The target is a phage head-tail adapter protein from Eubacteriales, possibly a single domain of it.

Target sequence: MDDISIQILGNSPTNVTQKTINGGFQQFNTTIEIDNFSFEISKRIFIDLETLIDMDGYIEAENKVYKILHIKEFSDYMEVWLYELTRQPEVI

Starting nanobody, numbered sequentially like the target: QVQLVESGGGLVRTGGSLRLSCAASGSISSINAIKWYRQAPGLQREWIATIYSNGNTNYASSVEGRFTGSRENEETVYLYLNNLEPEDTAVYYCEVYIYSQQARYWGQGTQVTVSS

A model of the two together, with the target as the first chain:
């Protein structure tokens, strides 16, 4: 599990970075269903508890934008499952 | 069990202002953020604002600069709607997600109607 820089974007994939954190970034293959649609999770992160990480939020890691679709909160860290956007937001 | 109650909606003329409130009650020990959505007739529900537990805010581009969120306390937030336009006509909902329950809760909504 590699520690990397993670940029927290808030609830829009085109937001400017609200905060940069470090955390574990890991290949992780599973499928979740939301409202009768299947989403393939391709990554997960392990980070300290962070208020700005929230459901349906977005992060950027390794030059890709991901949507947060699942959060497991533990006493002093969180595991967050990431869906890679099929269309990455335009850089201006 | 979480209950959300929105209030403050109404009829207002273009250019007017409203203050919406969202109050959460029940088993609320883990609310990280309270979010605002709106839904106009025939359209999909649209995220517009997030107020985090630390007071930080995040806005959709469609409302940034006109709408301002603030947190009164862990259970209550306000959304100030300024320079309202007819396109802002919608039912406004607040929403929370409780991680320990992996459950999403919505309020019943408050109607905002902006006349020209």
């Amino acid at each position: 599990m590699d520690d990397i820089s993670i940029q927290i974007l808030g609830n829009s994939p085109t937001n400017v970075t609200q905060k940069t954190i470090n955390g574990g970034f890991q290949q992780f293959n599973t499928t979740i269903e939301i409202d009768n649609f299947s989403f393939e999770i391709s990554k997960r992160i392990f980070i300290d508890l962070e208020t700005l990480i929230d459901m349906d939020g977005y992060i950027e890691a390794e030059n890709k934008v991901y949507k947060i679709l699942h959060i497991k909160e533990f006493s002093d860290y969180m595991e967050v499952w990431l869906y890679e956007l099929t269309r990455q937001p335009e850089v201006i | 069990q979480v209950q959300l109650v929105e209030s403050g909606g109404g009829l207002v003329r273009t250019g007017g202002s409203l203050r919406l409130s969202c109050a959460a009650s029940g088993s609320i020990s883990s609310i990280n953020a309270i979010k605002w959505y709106r839904q106009a007739p025939g359209l999909q529900r649209e995220w517009i604002a997030t107020i985090y537990s630390n007071g930080n805010t995040n806005y959709a581009s469609s409302v940034e600069g006109r709408f301002t969120g603030s947190r009164e306390n862990e259970e209550t937030v306000y959304l100030y709607l300024n320079n309202l336009e007819p396109e802002d006509t919608a039912v406004y909902y607040c929403e929370v997600y409780i991680y320990s329950q992996q459950a999403r809760y919505w309020g019943q909504g408050t109607q905002v109607t902006v006349s020209s």

All structures and binding outcomes here come from computational predictions of the complex, not from measurements.

## Round 1: N54Y and Y99N

Together, N54Y and Y99N are predicted to weaken binding sharply. In the starting nanobody, CDR2 Asn54 rests against target Thr51, while CDR3 Tyr99 hydrogen-bonds to target Asp54 and lies against Ile71. The variant cannot be placed reliably on the target. Asparagine may be too short to replace Tyr99, but either mutation could be responsible.

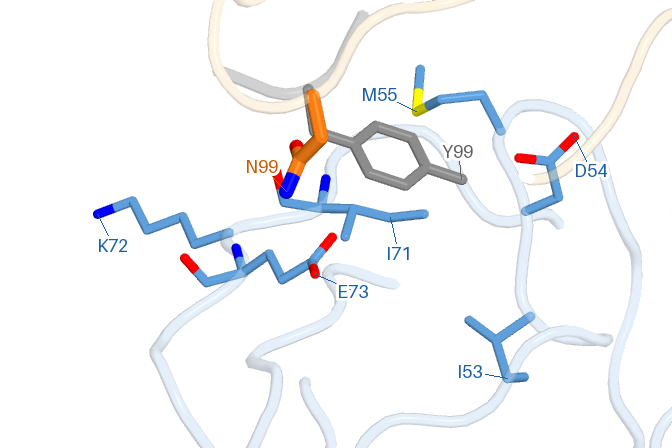
Y99N overlaid on the starting pose near target Asp54 and Ile71, with the old side chain gray, the new one orange and target residues blue. These views use one predicted model apiece and draw its polar contacts as dashes; the text goes by what most predictions agree on, which may be fewer bonds.

## Round 2: R104N

R104N is strongly disfavored by the calculation. Arg104 in CDR3 forms a salt bridge with target Asp56, and with the shorter, neutral asparagine no dependable binding mode emerges. This pose probably relies on arginine's reach and charge.

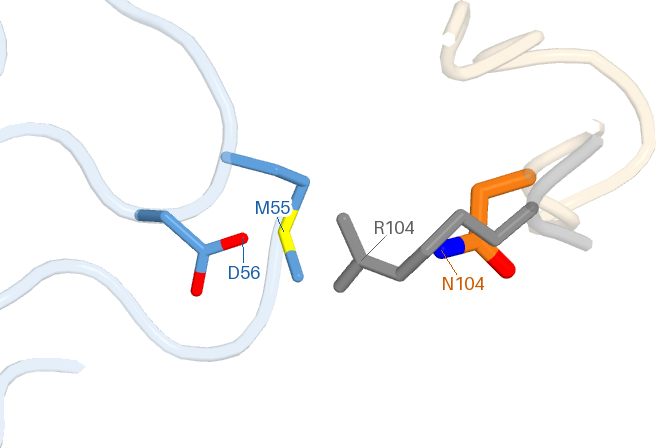
R104N overlaid on the starting pose beside target Met55 and Asp56.

## Round 3: Y97V

With Y97V, the modelled interface deteriorates severely. CDR3 Tyr97 lies against target Met55, offering a broad ring to the flexible, sulfur-containing side chain. The variant's placement is uncertain, perhaps because valine is too small to maintain that contact.

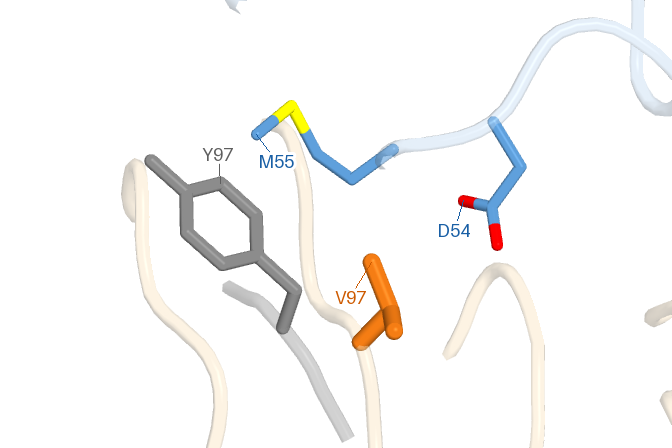
Y97V overlaid on the starting pose near target Asp54 and Met55.

## Round 4: Y52V and R104Y

The variant carrying Y52V and R104Y is predicted to bind far worse. CDR2 Tyr52 hydrogen-bonds to target Asn11 and covers Thr51 and Leu52. Valine lacks its ring and hydroxyl, while tyrosine at 104 cannot form the salt bridge to target Asp56. No clear pose results, and the two effects cannot be separated.

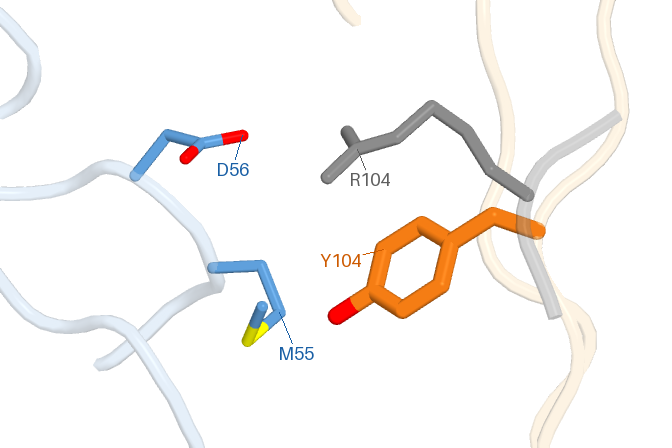
R104Y overlaid on the starting pose beside target Met55 and Asp56.

## Round 5: Y52R and N58M

Combining Y52R with N58M is predicted to destabilize the complex greatly. CDR2 Asn58 sits against target Gly10 and hydrogen-bonds to Asn15 and the Asn11 backbone. Methionine has no amide for those bonds, and arginine removes the ring at 52. Either loss might explain why the model finds no convincing arrangement.

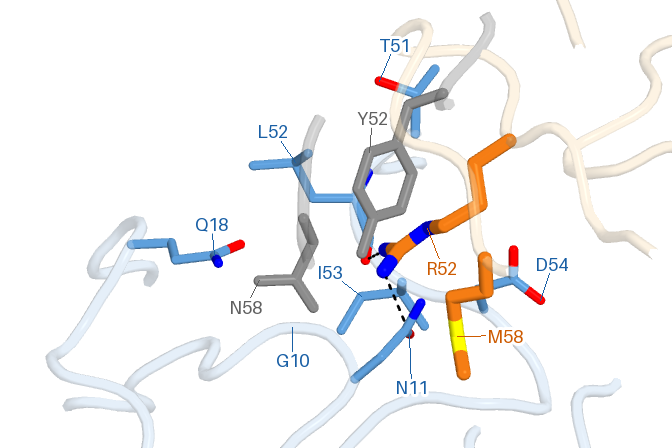
Y52R and N58M near target Gly10, Asn11, Thr51 and Leu52.

## Round 6: N56M

N56M leaves predicted binding essentially unchanged and is not kept. Both asparagine and methionine at this CDR2 position touch target Leu52. A more hydrophobic partner might seem to suit leucine, but it brings no new contact here.

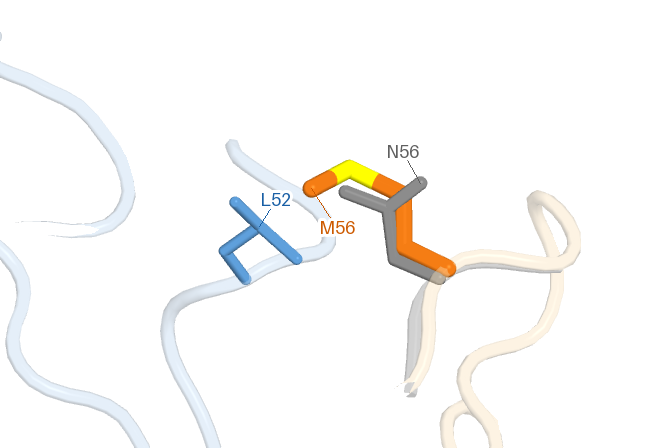
N56M beside target Leu52.

## Round 7: N32T and N58S

The calculation heavily disfavors N32T with N58S. CDR1 Asn32 nestles against target Thr51, hydrogen-bonding to its backbone and to Asp54, while binder Asn58 engages the target's Asn11 loop. Both replacements are polar but shorter, so they may fall short of these partners. The pose is left unresolved.

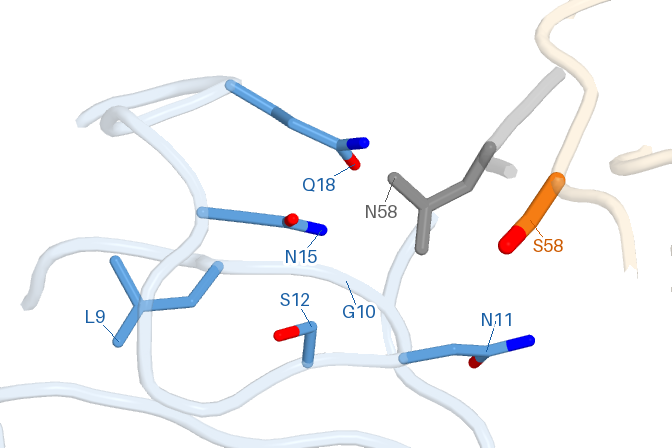
N58S near target Gly10, Asn11 and Asn15.

## Round 8: Y59H and Y97F

The modelled interface deteriorates markedly with Y59H and Y97F. CDR2 Tyr59 only grazes target Asn15, and phenylalanine preserves the ring that binder Tyr97 presents to target Met55. Even so, no trustworthy pose is found, which the original contacts do not explain.

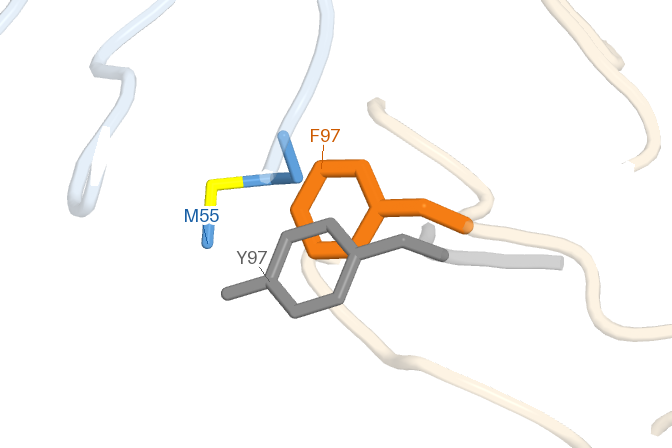
Y97F overlaid on the starting pose beside target Met55.

## Round 9: Y97V and R104K

Pairing Y97V with R104K is predicted to weaken binding drastically. Lysine retains a positive charge for target Asp56, but valine again removes the ring next to target Met55, and the binding mode is undefined. Since Y97V alone has a similar effect, this says little about lysine.

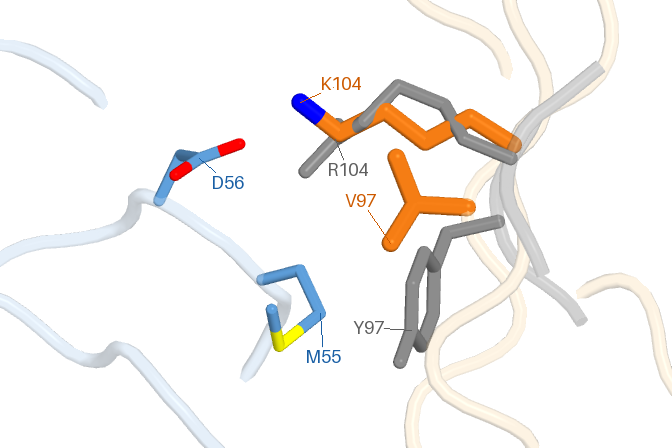
R104K and Y97V overlaid on the starting pose near target Met55 and Asp56.

## Round 10: N32S

N32S is predicted to bind much worse. The model cannot settle on a pose, suggesting that serine's short hydroxyl side chain cannot span the target's Thr51 backbone and Asp54 as the asparagine amide does. Polarity alone seems insufficient here.

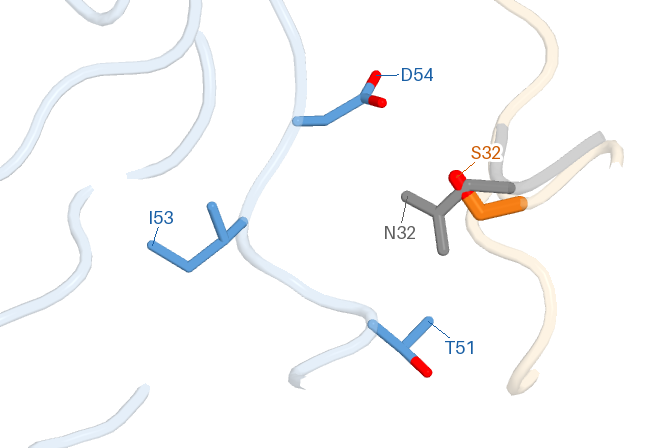
N32S overlaid on the starting pose near target Thr51, Ile53 and Asp54.

## Round 11: N32Y and Y99F

N32Y plus Y99F is predicted to destabilize the complex substantially. Both original side chains hydrogen-bond to target Asp54. Phenylalanine lacks the necessary hydroxyl, and a rigid tyrosine may fit poorly at 32. Without a reliable structure, neither can be singled out.

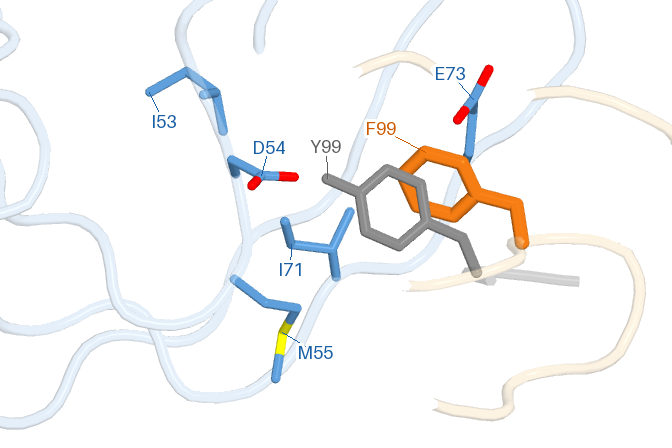
Y99F overlaid on the starting pose near target Asp54 and Ile71.

## Round 12: S53T and Y59P

With S53T and Y59P, the modelled interface deteriorates. In CDR2, Thr53 brushes target Thr51 just as serine does, while Pro59 has no consistent target contact. Binder Asn32 gains a hydrogen bond to the target's Ile53 backbone, but binder Asn56 leaves target Leu52 and binder Tyr99 loses its bond to target Asp54. Proline's constrained backbone may contribute to these indirect changes.

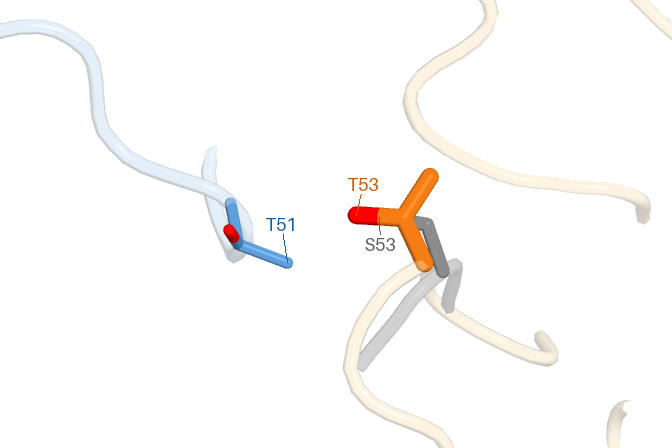
S53T beside target Thr51.

## Round 13: N32R

N32R is predicted to strengthen binding and becomes the best design so far. Arginine trades asparagine's bonds to target Thr51 and Asp54 for hydrogen bonds to the Glu50 and Ile53 backbones and a salt bridge with Glu73. Its length and charged, hydrogen-donating tip appear well matched to this acidic patch.

Elsewhere, binder Trp47 now touches target Ser12, and target Gln18 gains a hydrogen bond from binder Tyr52 and a contact with binder Asn58.

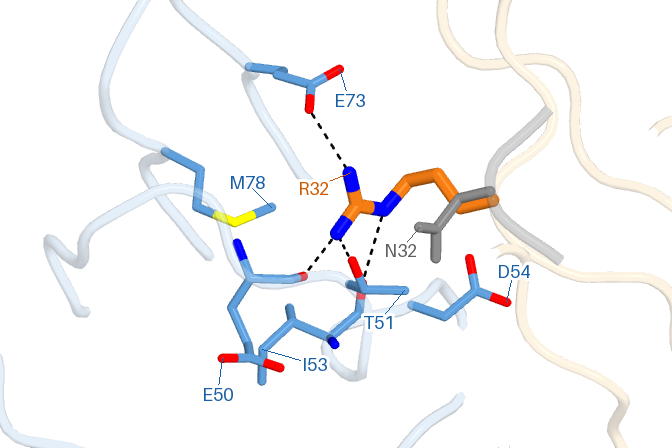
N32R among target Glu50, Thr51, Ile53, Asp54 and Glu73.

## Round 14: T57N and N58D

Added to the N32R design, T57N and N58D are strongly disfavored by the calculation. CDR2 Thr57 scarcely reaches target Gln18, whereas binder Asn58 bonds to target Asn15 and the Asn11 backbone. Aspartate cannot donate side-chain hydrogen bonds and brings negative charge to an acidic target. That may explain the indeterminate pose, though T57N could contribute.

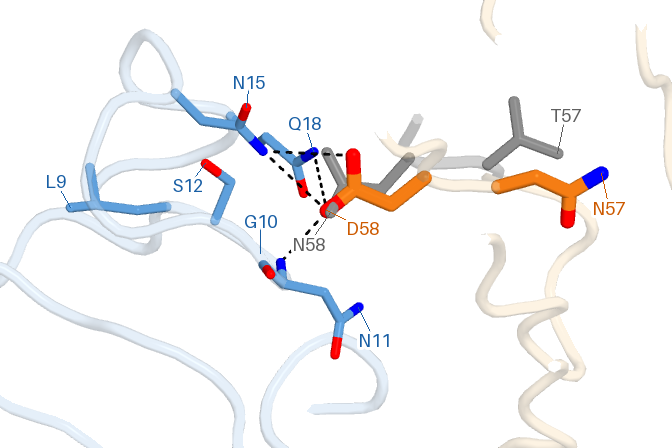
N58D and T57N near target Asn11, Asn15 and Gln18.

## Round 15: Y59L

Y59L is predicted to weaken binding considerably. In the N32R design, the Tyr59 backbone hydrogen-bonds to target Asn15, but Leu59 makes no lasting contact. Binder Trp47 leaves target Ser12, and binder Tyr52 switches its hydrogen bond from target Gln18 back to Asn11. Leucine has the same backbone groups, so tyrosine's side chain may help position this stretch of the nanobody.

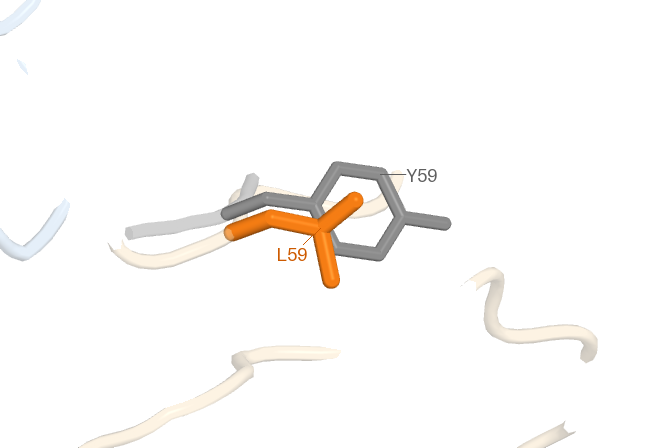
Y59L, with no target residue close enough to be drawn.

## Round 16: S53G and Y59M

The S53G and Y59M variant is predicted to bind far worse. Binder Ser53 makes only marginal contact with target Thr51, and Tyr59 binds through its backbone, so direct contacts hardly account for the lack of a credible pose. Glycine's flexibility or the missing ring might unsettle CDR2.

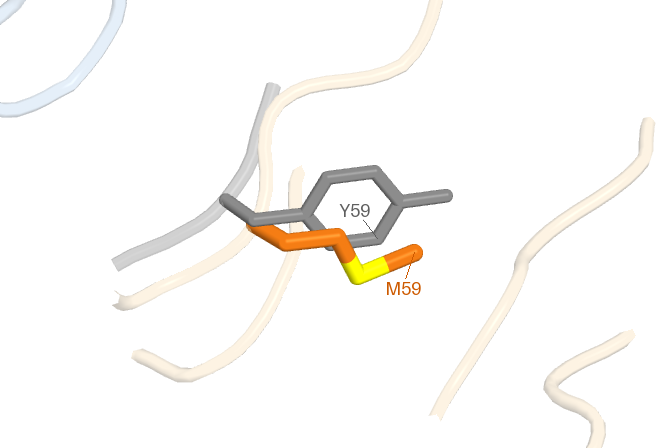
Y59M, with no target residue near enough to show.

## Round 17: Y52R and Y97D

Y52R with Y97D is predicted to destabilize the complex severely. The pair removes the rings lying against target Thr51, Leu52 and Met55, and no well-defined pose remains. Charged groups probably suit these partly nonpolar surfaces poorly, although their separate effects are unknown.

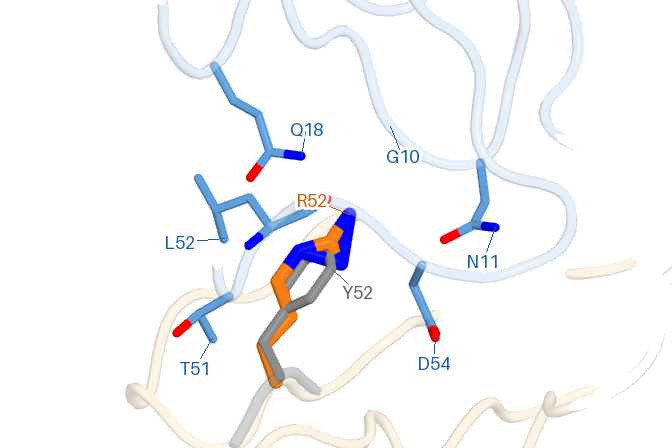
Y52R overlaid on the N32R design's pose near target Gln18, Thr51 and Leu52.

## Round 18: T50K and Y52W

With T50K and Y52W, the modelled interface improves, making this the best design so far. In CDR2, Thr50's hydrogen bond to target Asn11 gives way to a Lys50 salt bridge with Asp54 and a bond to the Met55 backbone. Binder Trp52 leaves tyrosine's partners to lie against target Gly10, Asn11, Asp54 and Gly57, where the glycines plausibly leave room for a broad ring.

The pose shifts: binder Lys35 loses the very interactions Lys50 gains, and binder Trp47 leaves target Asn11. Binder Arg32 now rests against target Thr51 and Asp54, and binder Ser53 bonds to the target's Thr51 backbone. The gain belongs to the pair, as neither mutation is tested alone.

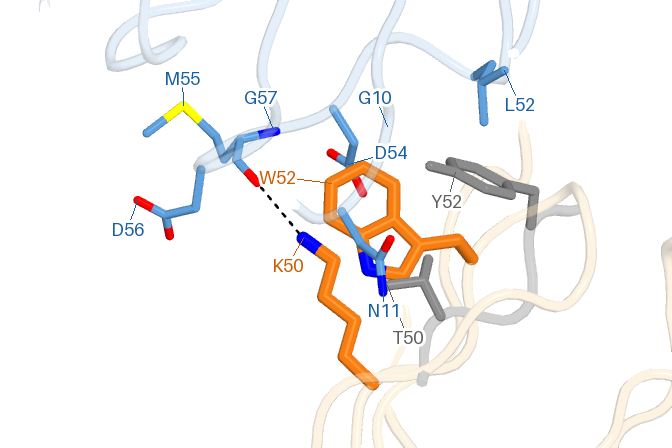
Y52W and T50K near target Gly10, Asn11, Asp54, Met55 and Gly57.

## Round 19: A33G and N54F

Introduced into this new design, A33G and N54F are heavily disfavored by the calculation. CDR1 Ala33 only skims target Asp54, while binder Asn54 hydrogen-bonds to target Gln18 and touches Leu52. Phenylalanine cannot make that bond and glycine may loosen CDR1. Either could underlie the ambiguous placement.

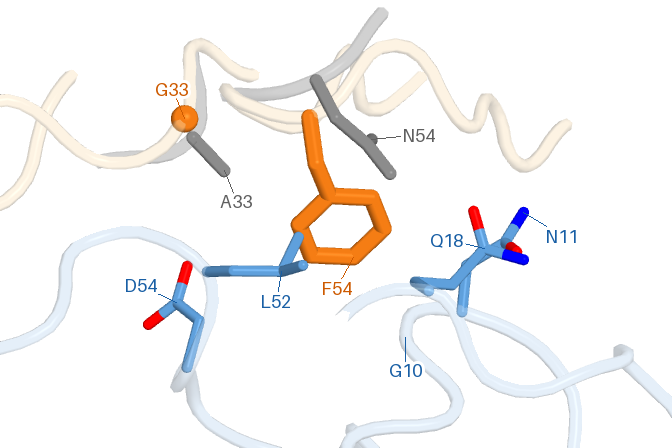
N54F and A33G overlaid on the preceding best pose near target Gln18, Leu52 and Asp54.

## What the predictions favor

The best design overall carries N32R, T50K and Y52W. It is predicted to bind far better than the starting nanobody, with a confidently modelled interface.

Final sequence: QVQLVESGGGLVRTGGSLRLSCAASGSISSIRAIKWYRQAPGLQREWIAKIWSNGNTNYASSVEGRFTGSRENEETVYLYLNNLEPEDTAVYYCEVYIYSQQARYWGQGTQVTVSS

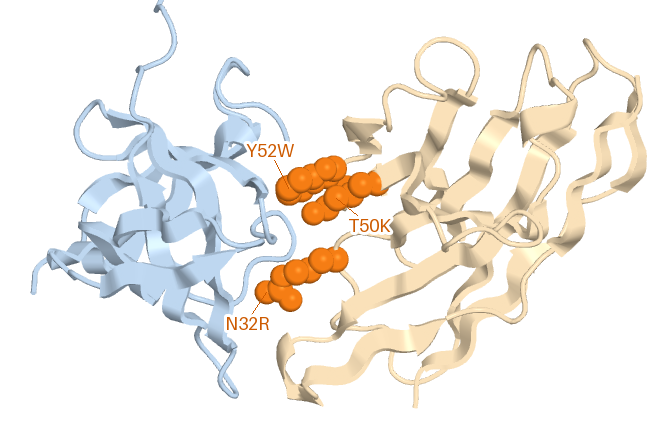
The final complex, with the target pale blue, the binder pale orange and the side chains that differ from the start as orange spheres.

The predictions favor long, positive side chains that meet both an acid and nearby backbone: binder Arg32 for target Glu73, Glu50 and Ile53, and binder Lys50 for target Asp54 and Met55. Alongside Lys50, they favor tryptophan at 52 against the target's Gly10 and Gly57. Binder Tyr99 supplies a hydroxyl for target Asp54 and a ring against Met55 and Ile71. Small polar CDR2 residues complete the interface, with Ser53 bonding to target Thr51, Asn54 and Asn56 to Gln18, and Thr57 and Asn58 to Asn11.

Single mutations argue against serine at binder position 32, leucine at 59, valine at 97 and asparagine at 104, although Tyr59, Tyr97 and Arg104 are not among the final pose's main contacts. Replacing binder Asn54, Asn58 or Tyr99, or placing valine or arginine at 52, is also disfavored, but that evidence comes only from paired mutations.